Editing a nanobody against a CopG-domain protein

The surface this nanobody covered was a patch of helices and loops, where leucines and isoleucines lay among asparagines and charged side chains. It belonged to our target, a ribbon-helix-helix CopG domain-containing protein from unclassified Bicaudaviridae.

The target sequence was: MGKRIVSFRIERSAIELIDLKNQNRSSVIRDAINYLIQEGITNDDILKIALSIPIDEKKQASVKIDEETLDRLKQIAEENNIQVSELIRIAIWKLLLKEGAVSFAN

The starting binder, a 113-residue nanobody, was: EVQLVESGGGVVQPGGSLRLSCVASRITPRLYFIAWYRQTPGNQRDWLATINEKGPPYYADSVKGRFTVSRDNAKNTVYLQMNSLRPEDTALYYCRDLIRNYWGQGTLVTVSS

Predicted starting complex, target first:
Amino acid sequence: MGKRIVSFRIERSAIELIDLKNQNRSSVIRDAINYLIQEGITNDDILKIALSIPIDEKKQASVKIDEETLDRLKQIAEENNIQVSELIRIAIWKLLLKEGAVSFAN
Amino acid sequence: EVQLVESGGGVVQPGGSLRLSCVASRITPRLYFIAWYRQTPGNQRDWLATINEKGPPYYADSVKGRFTVSRDNAKNTVYLQMNSLRPEDTALYYCRDLIRNYWGQGTLVTVSS
């Protein structure tokens, strides 16, 4: 079973919040991805999450995931008319917003 | 690079209507996750409405019942229909791609009393 490195861009504040968890960054990102896949996500959920993301400078990041997980992300991304990299960003913010780690005022 | 272009602004009497358009300067990316905002001088941009491809639109309380967002996928265009306009609706109106965080330059709406 192969593994793939996937690149994406995400707000600097998300990376800072992940790093505050004192866990391996890639492990937190993989947990976010698996949480999204396990719960499922609707087009409406993506809209609400995206509206809640703070306006901030985006940084390049990457994550290593197995091909089965990547294939599932590709299916979900296609169903929602976004890129896999954008869906990974949504997955991360879904986790961070659920944990109440960020309170937003734009 | 992609730009969003708003149009349809103008001067209208209180109680009047306008329809704003938001279009991408290029065919890609598709406009699936679009929000409308407005801004008065010296203030932050206020969120007004959102639309995605499949789910219902959502509205801020200040415009609910007066504004309607819709889309025409064949033209890759999102609309904001504004009815029962009031002087306080005078502002620069922006559309925003929520996923890619692109903004337009805005279109001015003036509701003169």

Every structure and binding outcome here was predicted from a model of the interface, and none was measured. Numbering ran sequentially along each chain, without an antibody scheme.

At the outset, the binder's CDR1 and CDR2 loops gathered around target N43 and L47, CDR3 reached L51, I82 and E86, and framework tryptophans rested on L51 and I55. Each mutant was built from the best design so far, the reference, and compared with it. All edited positions were the binder's.

1. We began with K54->R in CDR2, where the lysine lay against target N43 and hydrogen-bonded to the E79 backbone. The result was a large loss of predicted affinity. No reliable bound arrangement emerged. Since the charge was unchanged, arginine's broader tip may have fitted poorly.

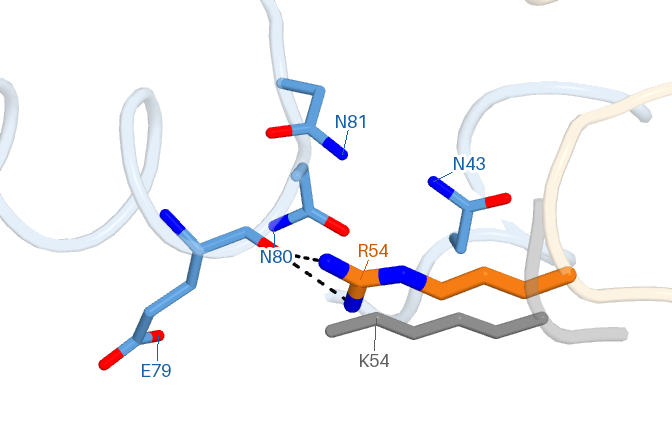
K54->R near target N43 and E79, with the old side chain gray, the new one orange and target residues blue. Only one of the repeated predictions is pictured each time, with dashes for its possible hydrogen bonds; a bond that most other predictions lack is treated as absent in the text.

2. Y58->I replaced a CDR2 tyrosine that leaned on target D44, L47 and K48, hydrogen-bonding to D44 and K48. This mutant was predicted to stick far less well than the reference. Its placement was uncertain, but a short hydrocarbon could not supply those polar contacts, which plausibly mattered.

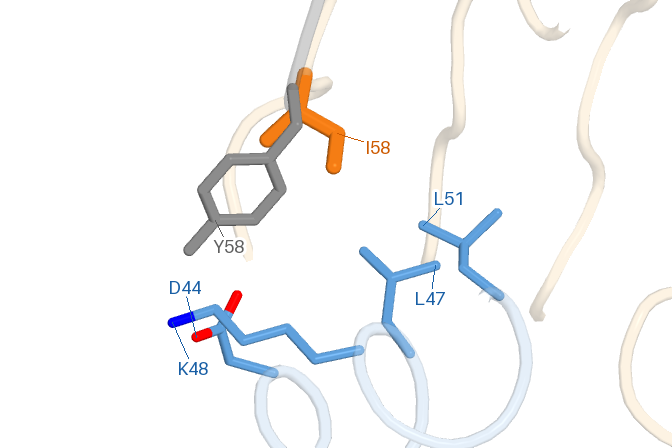
Y58->I near target D44, L47 and K48.

3. Next came Y32->N + F33->V + N52->S + I99->L. In CDR1, Y32 had touched target N81, and F33 had covered N43, I46, L47 and I82. Binder N52 had hydrogen-bonded to target N43, while binder I99 met target I82, E86 and R89. The combination was likely a major setback. The model found no convincing complex, and no single edit could be blamed.

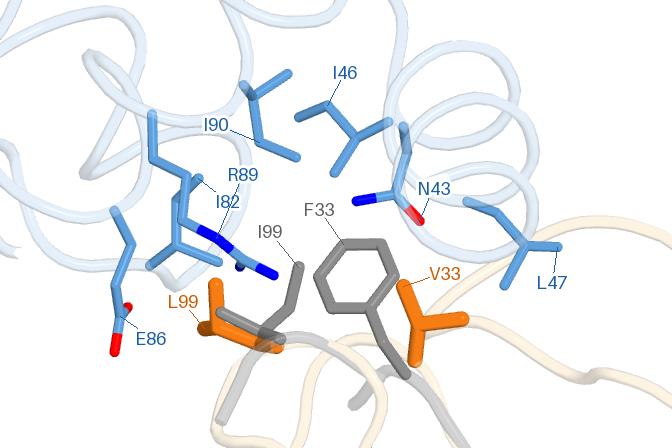
I99->L and F33->V, overlaid on the earlier pose, near target L47, I82 and E86.

4. Y32->N + N52->S + L98->Q + I99->L repeated three of those edits, spared binder F33, and changed a CDR3 leucine resting on target L51. Computed binding was about the same, so the reference stayed. Binder N32 hydrogen-bonded to the target's N80 backbone and binder S52 to N43; Q98 touched target A50 and L51, and L99 added target I90. The contrast with the previous mutant suggested that valine at 33 had hurt or glutamine at 98 had compensated.

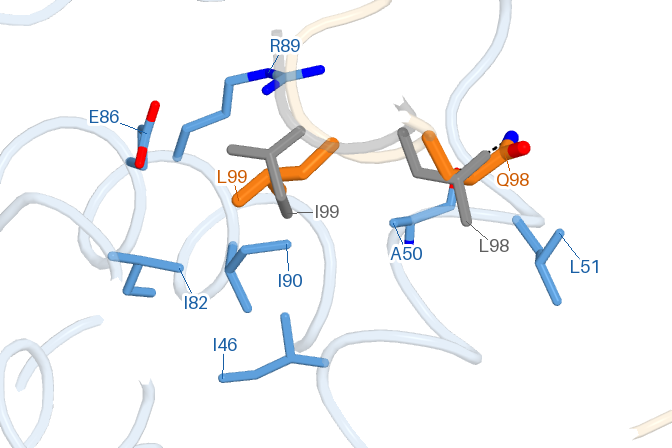
I99->L and L98->Q near target A50, L51, I82 and I90.

5. N52->S then came alone. The CDR2 asparagine had touched target L47 and hydrogen-bonded to both the side chain and backbone of N43. This mutant was expected to bind more avidly, and it became the reference. Serine kept the L47 contact and the bond to N43's side chain but lost the backbone bond. The contacts did not explain the gain; perhaps a smaller residue eased crowding.

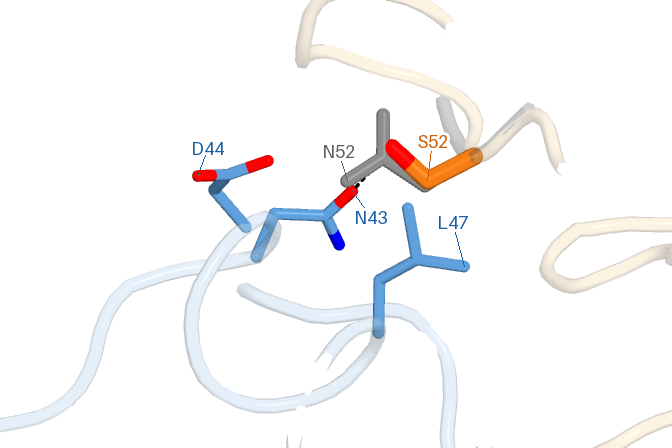
N52->S near target N43, D44 and L47.

6. Y58->F removed just the hydroxyl from the tyrosine that bonded to target D44 and K48. Predicted affinity fell sharply, and no dependable pose remained. Because the ring survived, this pointed to the polar tip as an important feature of the position.

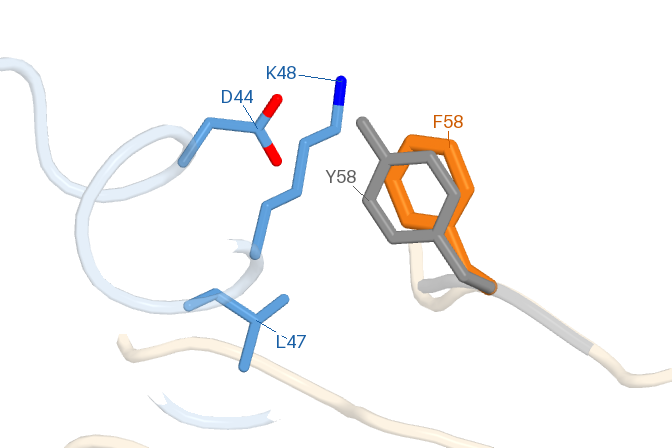
Y58->F, overlaid on the earlier pose, near target D44, L47 and K48.

7. F33->T + P56->V + Y58->K + N101->D spanned all three loops. Both aromatic rings had rested on target L47, the proline had grazed D44 and L47, and the asparagine had brushed the target's K58. This binder was predicted to stick better than the reference, and all four edits were carried forward.

The pose shifted. Binder T33 touched target L47, while V56 made no lasting contact. Binder K58 formed a salt bridge with target D44, and binder D101 formed one with target K58, despite the like-charged target E11 nearby. Binder L98 gained target L47 and A50, binder T50 and S52 left L47, and S52 also released target N43. Binder R96 drew near the target's equally positive R89. The new charge pairs may have outweighed the losses and repulsions, though no edit was isolated.

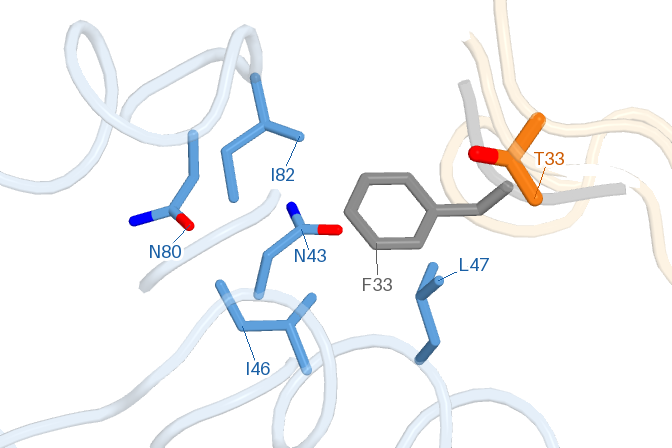
F33->T near target N43, I46, L47 and I82.

8. D101->Y replaced the CDR3 aspartate paired with target K58. It was likely a severe setback. The binder could not be placed with confidence; losing the salt bridge, adding a bulky ring, or both could have been responsible.

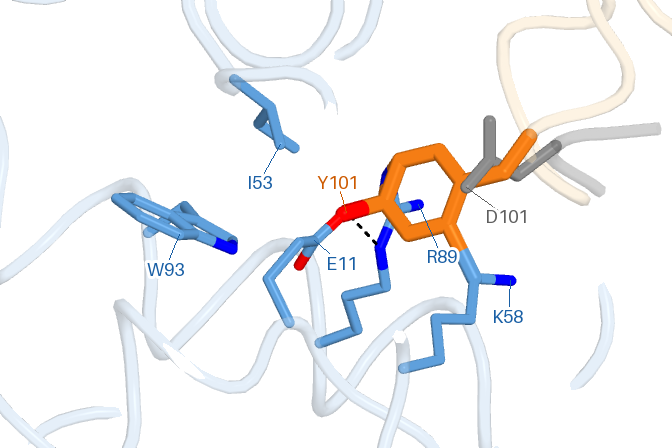
D101->Y near target E11, K58 and R89.

9. In L31->I + T33->I + T50->S + D101->E, the leucine had lacked a steady partner, T33 had touched target L47, T50 had skimmed L51, and D101 had paired with target K58. Modelled binding was much weaker, with no settled pose. Glutamate preserved the negative charge, so that charge alone apparently could not hold this combination in place.

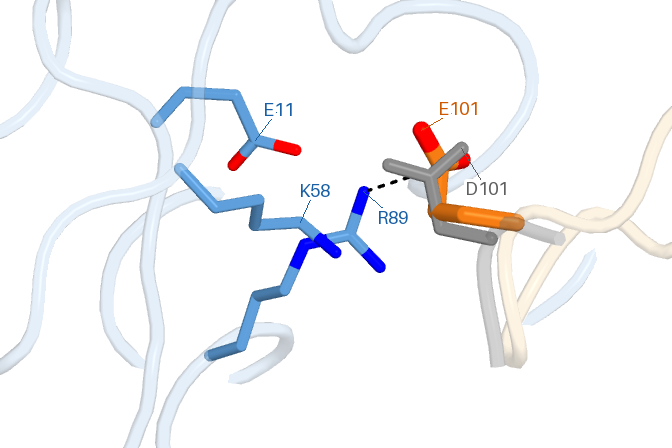
D101->E near target E11, K58 and R89.

10. R100->Y changed a CDR3 arginine that hydrogen-bonded to the backbone of target N81. The mutant was expected to bind far less avidly than the reference. No trustworthy complex emerged, and a rigid ring may have been unable to reproduce arginine's flexible reach to that backbone.

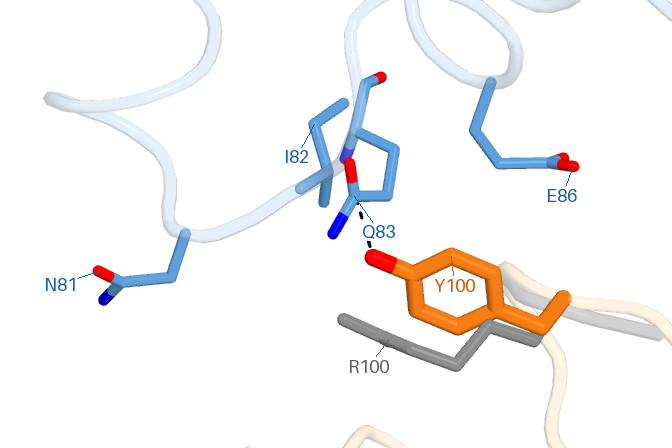
R100->Y near target N81, I82 and E86.

11. T33->N + E53->D + L98->F + D101->N altered residues that met, respectively, target L47, N81, the L47/A50/L51 patch, and K58. Predicted affinity dropped steeply. The first three positions kept their partners, but binder N101 only grazed target K58. Binder R100 lost its bond to target N81, while binder T50 gained contact with L51. The missing salt bridge and backbone bond offered a plausible, unproven explanation.

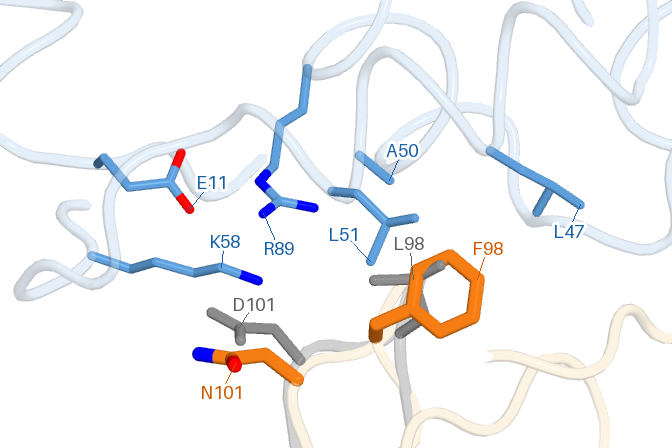
L98->F and D101->N near target L47, A50, L51 and K58.

12. Then came R30->S + T33->I + E53->K + R100->E. Binder R30 had brushed target N81, E53 and R100 had hydrogen-bonded to it, and T33 had touched target L47. This mutant was computed to stick much worse than the reference and had no clear placement. Reversing charges around N81 might have disrupted that edge of the interface.

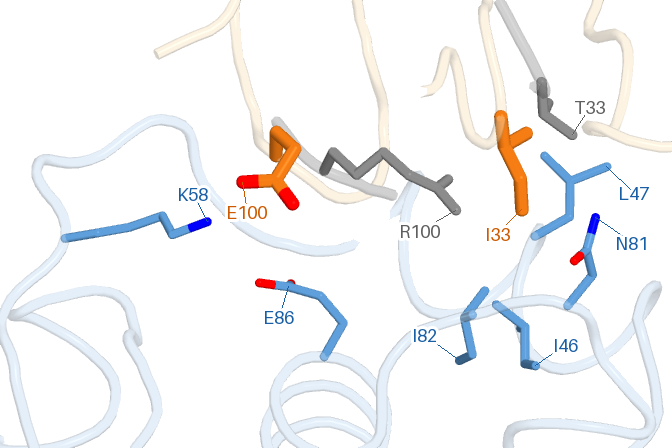
R100->E and T33->I near target L47, N81 and E86.

13. I99->F changed the isoleucine nestled against target L47, I82 and E86, its backbone bonded to target R89. This was likely a large step backward. With no credible pose to inspect, we could only infer that the ring was too big for that space.

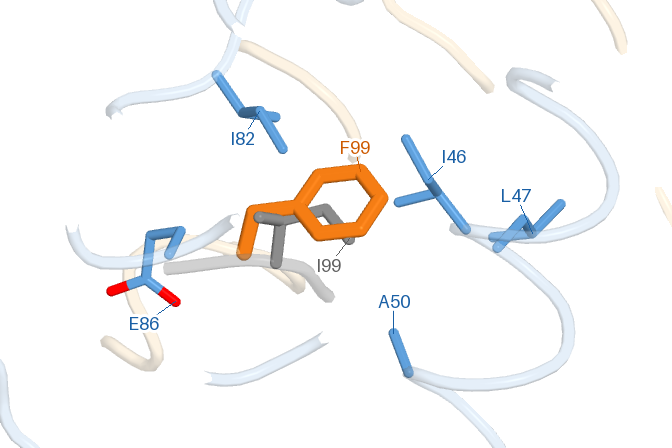
I99->F near target L47, I82 and E86.

14. R30->I + E53->S + R96->F + R100->Y replaced the binder's neighbours of target N81, along with R96, which sat near target R89. Predicted binding was far weaker, and the complex was unresolved. Any relief of repulsion at position 96 seemed insufficient to offset the rest, including an edit at 100 that had already hurt alone.

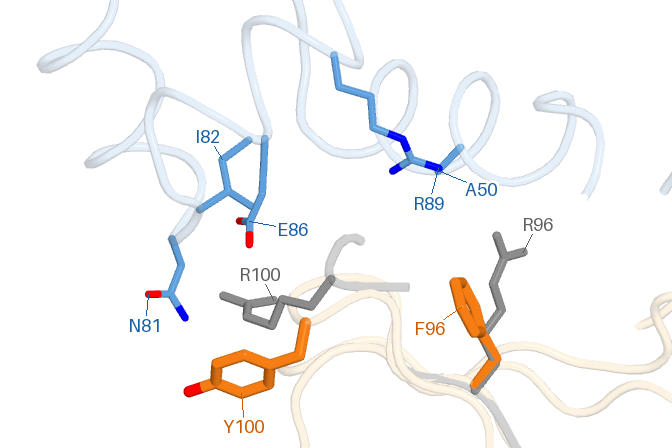
R100->Y and R96->F, overlaid on the earlier pose, near target N81, E86 and R89.

15. In T33->I + K58->L + L98->S + R100->E, the threonine and leucine had shared target L47, the lysine had paired with D44, and the arginine had bonded to N81. The mutant was expected to bind much less avidly than the reference. Its position was undetermined, perhaps because polar anchors and hydrophobic cover were removed together.

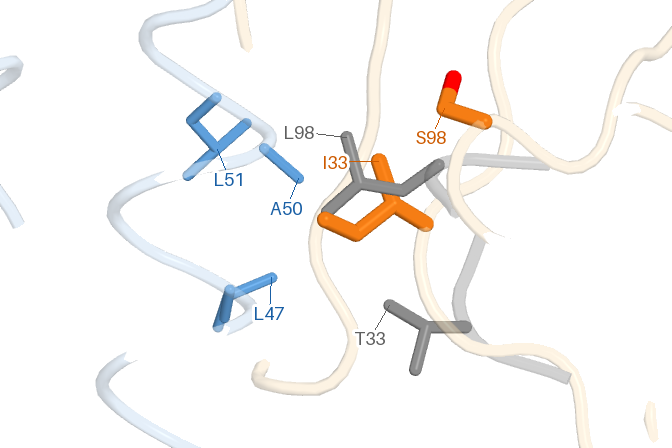
L98->S and T33->I near target L47, A50 and L51.

16. R30->K exchanged a CDR1 arginine that only skimmed target N81. Predicted affinity was roughly level, and the reference stayed. Lysine skimmed the same residue, consistent with a peripheral position tolerating a similar side chain.

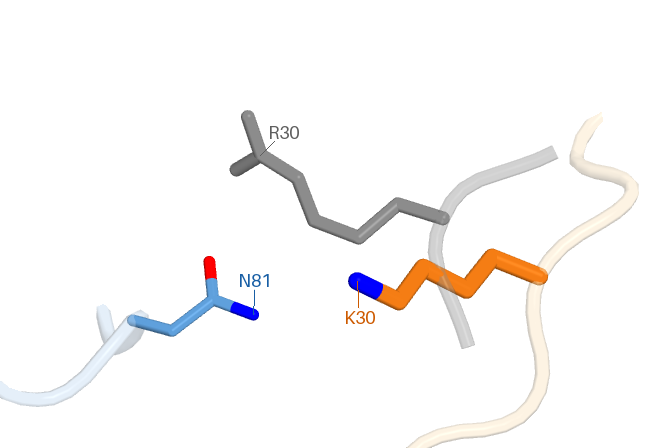
R30->K near target N81.

17. Next was L31->Q + R96->Y + I99->R + D101->S. The leucine had no regular contact, the arginine lay near target R89, the isoleucine sat against L47, I82 and E86, and the aspartate paired with target K58. This binder was predicted to stick far worse than the reference, with no reliable pose. Pushing a charge toward hydrophobic residues while removing a salt bridge could have contributed.

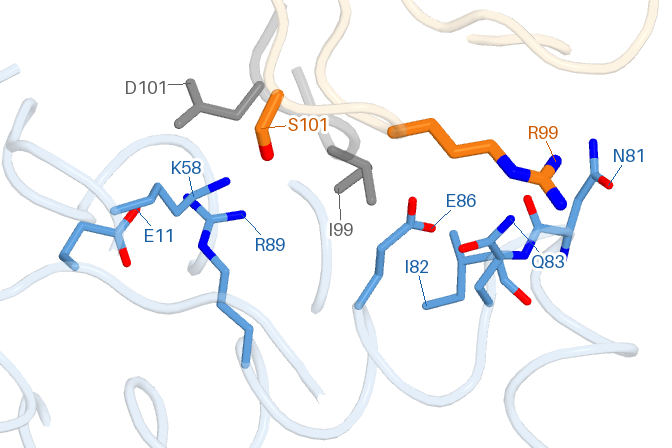
I99->R and D101->S, overlaid on the earlier pose, near target K58, I82, E86 and R89.

18. R100->Q put a neutral amide in place of the arginine bonded to target N81's backbone. It was likely a substantial setback. Glutamine lost that bond and merely brushed target K58 and E86, suggesting that polarity could not substitute for arginine's length or charge.

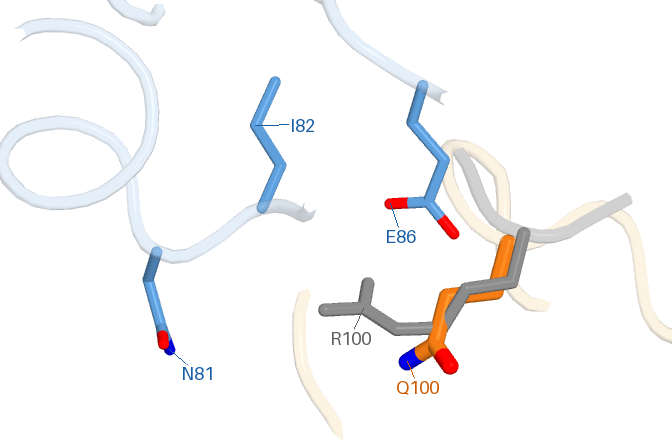
R100->Q near target N81, I82 and E86.

The best design was mutant 7, carrying F33->T + N52->S + P56->V + Y58->K + N101->D. It was predicted to bind far better than the start, with a confidently modelled interface.

Its sequence was: EVQLVESGGGVVQPGGSLRLSCVASRITPRLYTIAWYRQTPGNQRDWLATISEKGVPKYADSVKGRFTVSRDNAKNTVYLQMNSLRPEDTALYYCRDLIRDYWGQGTLVTVSS

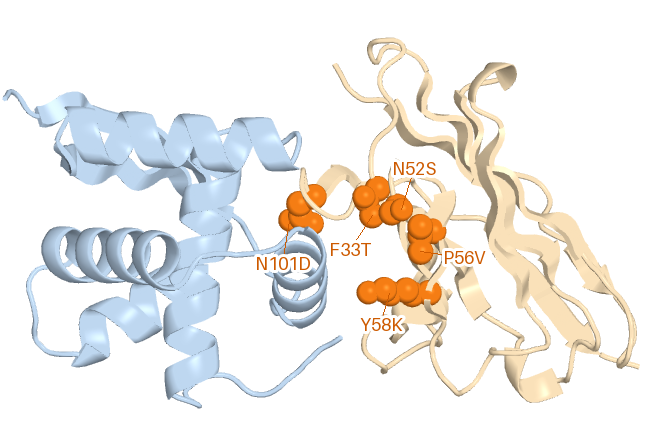
The final complex, with the target pale blue, the binder pale orange and side chains differing from the start as orange spheres.

So what did this target want? The predictions favored a hydrophobic centre: binder L98 on target L47, A50 and L51, binder I99 against L47 and I82, and binder T33 beside L47. From the framework, W47 covered target L51, while R45 and W103 met target I55.

Around that centre, they favored a lysine or hydrogen-bonding tyrosine at binder 58 to reach target D44, aspartate at 101 facing target K58, and arginine at 100 joining binder E53 at target N81. Small, polar serine was preferred at 52, at least in the earlier pose. They argued against nonpolar residues at binder 58, aromatic rings at 99 through 101, glutamine at 100 and arginine at 54.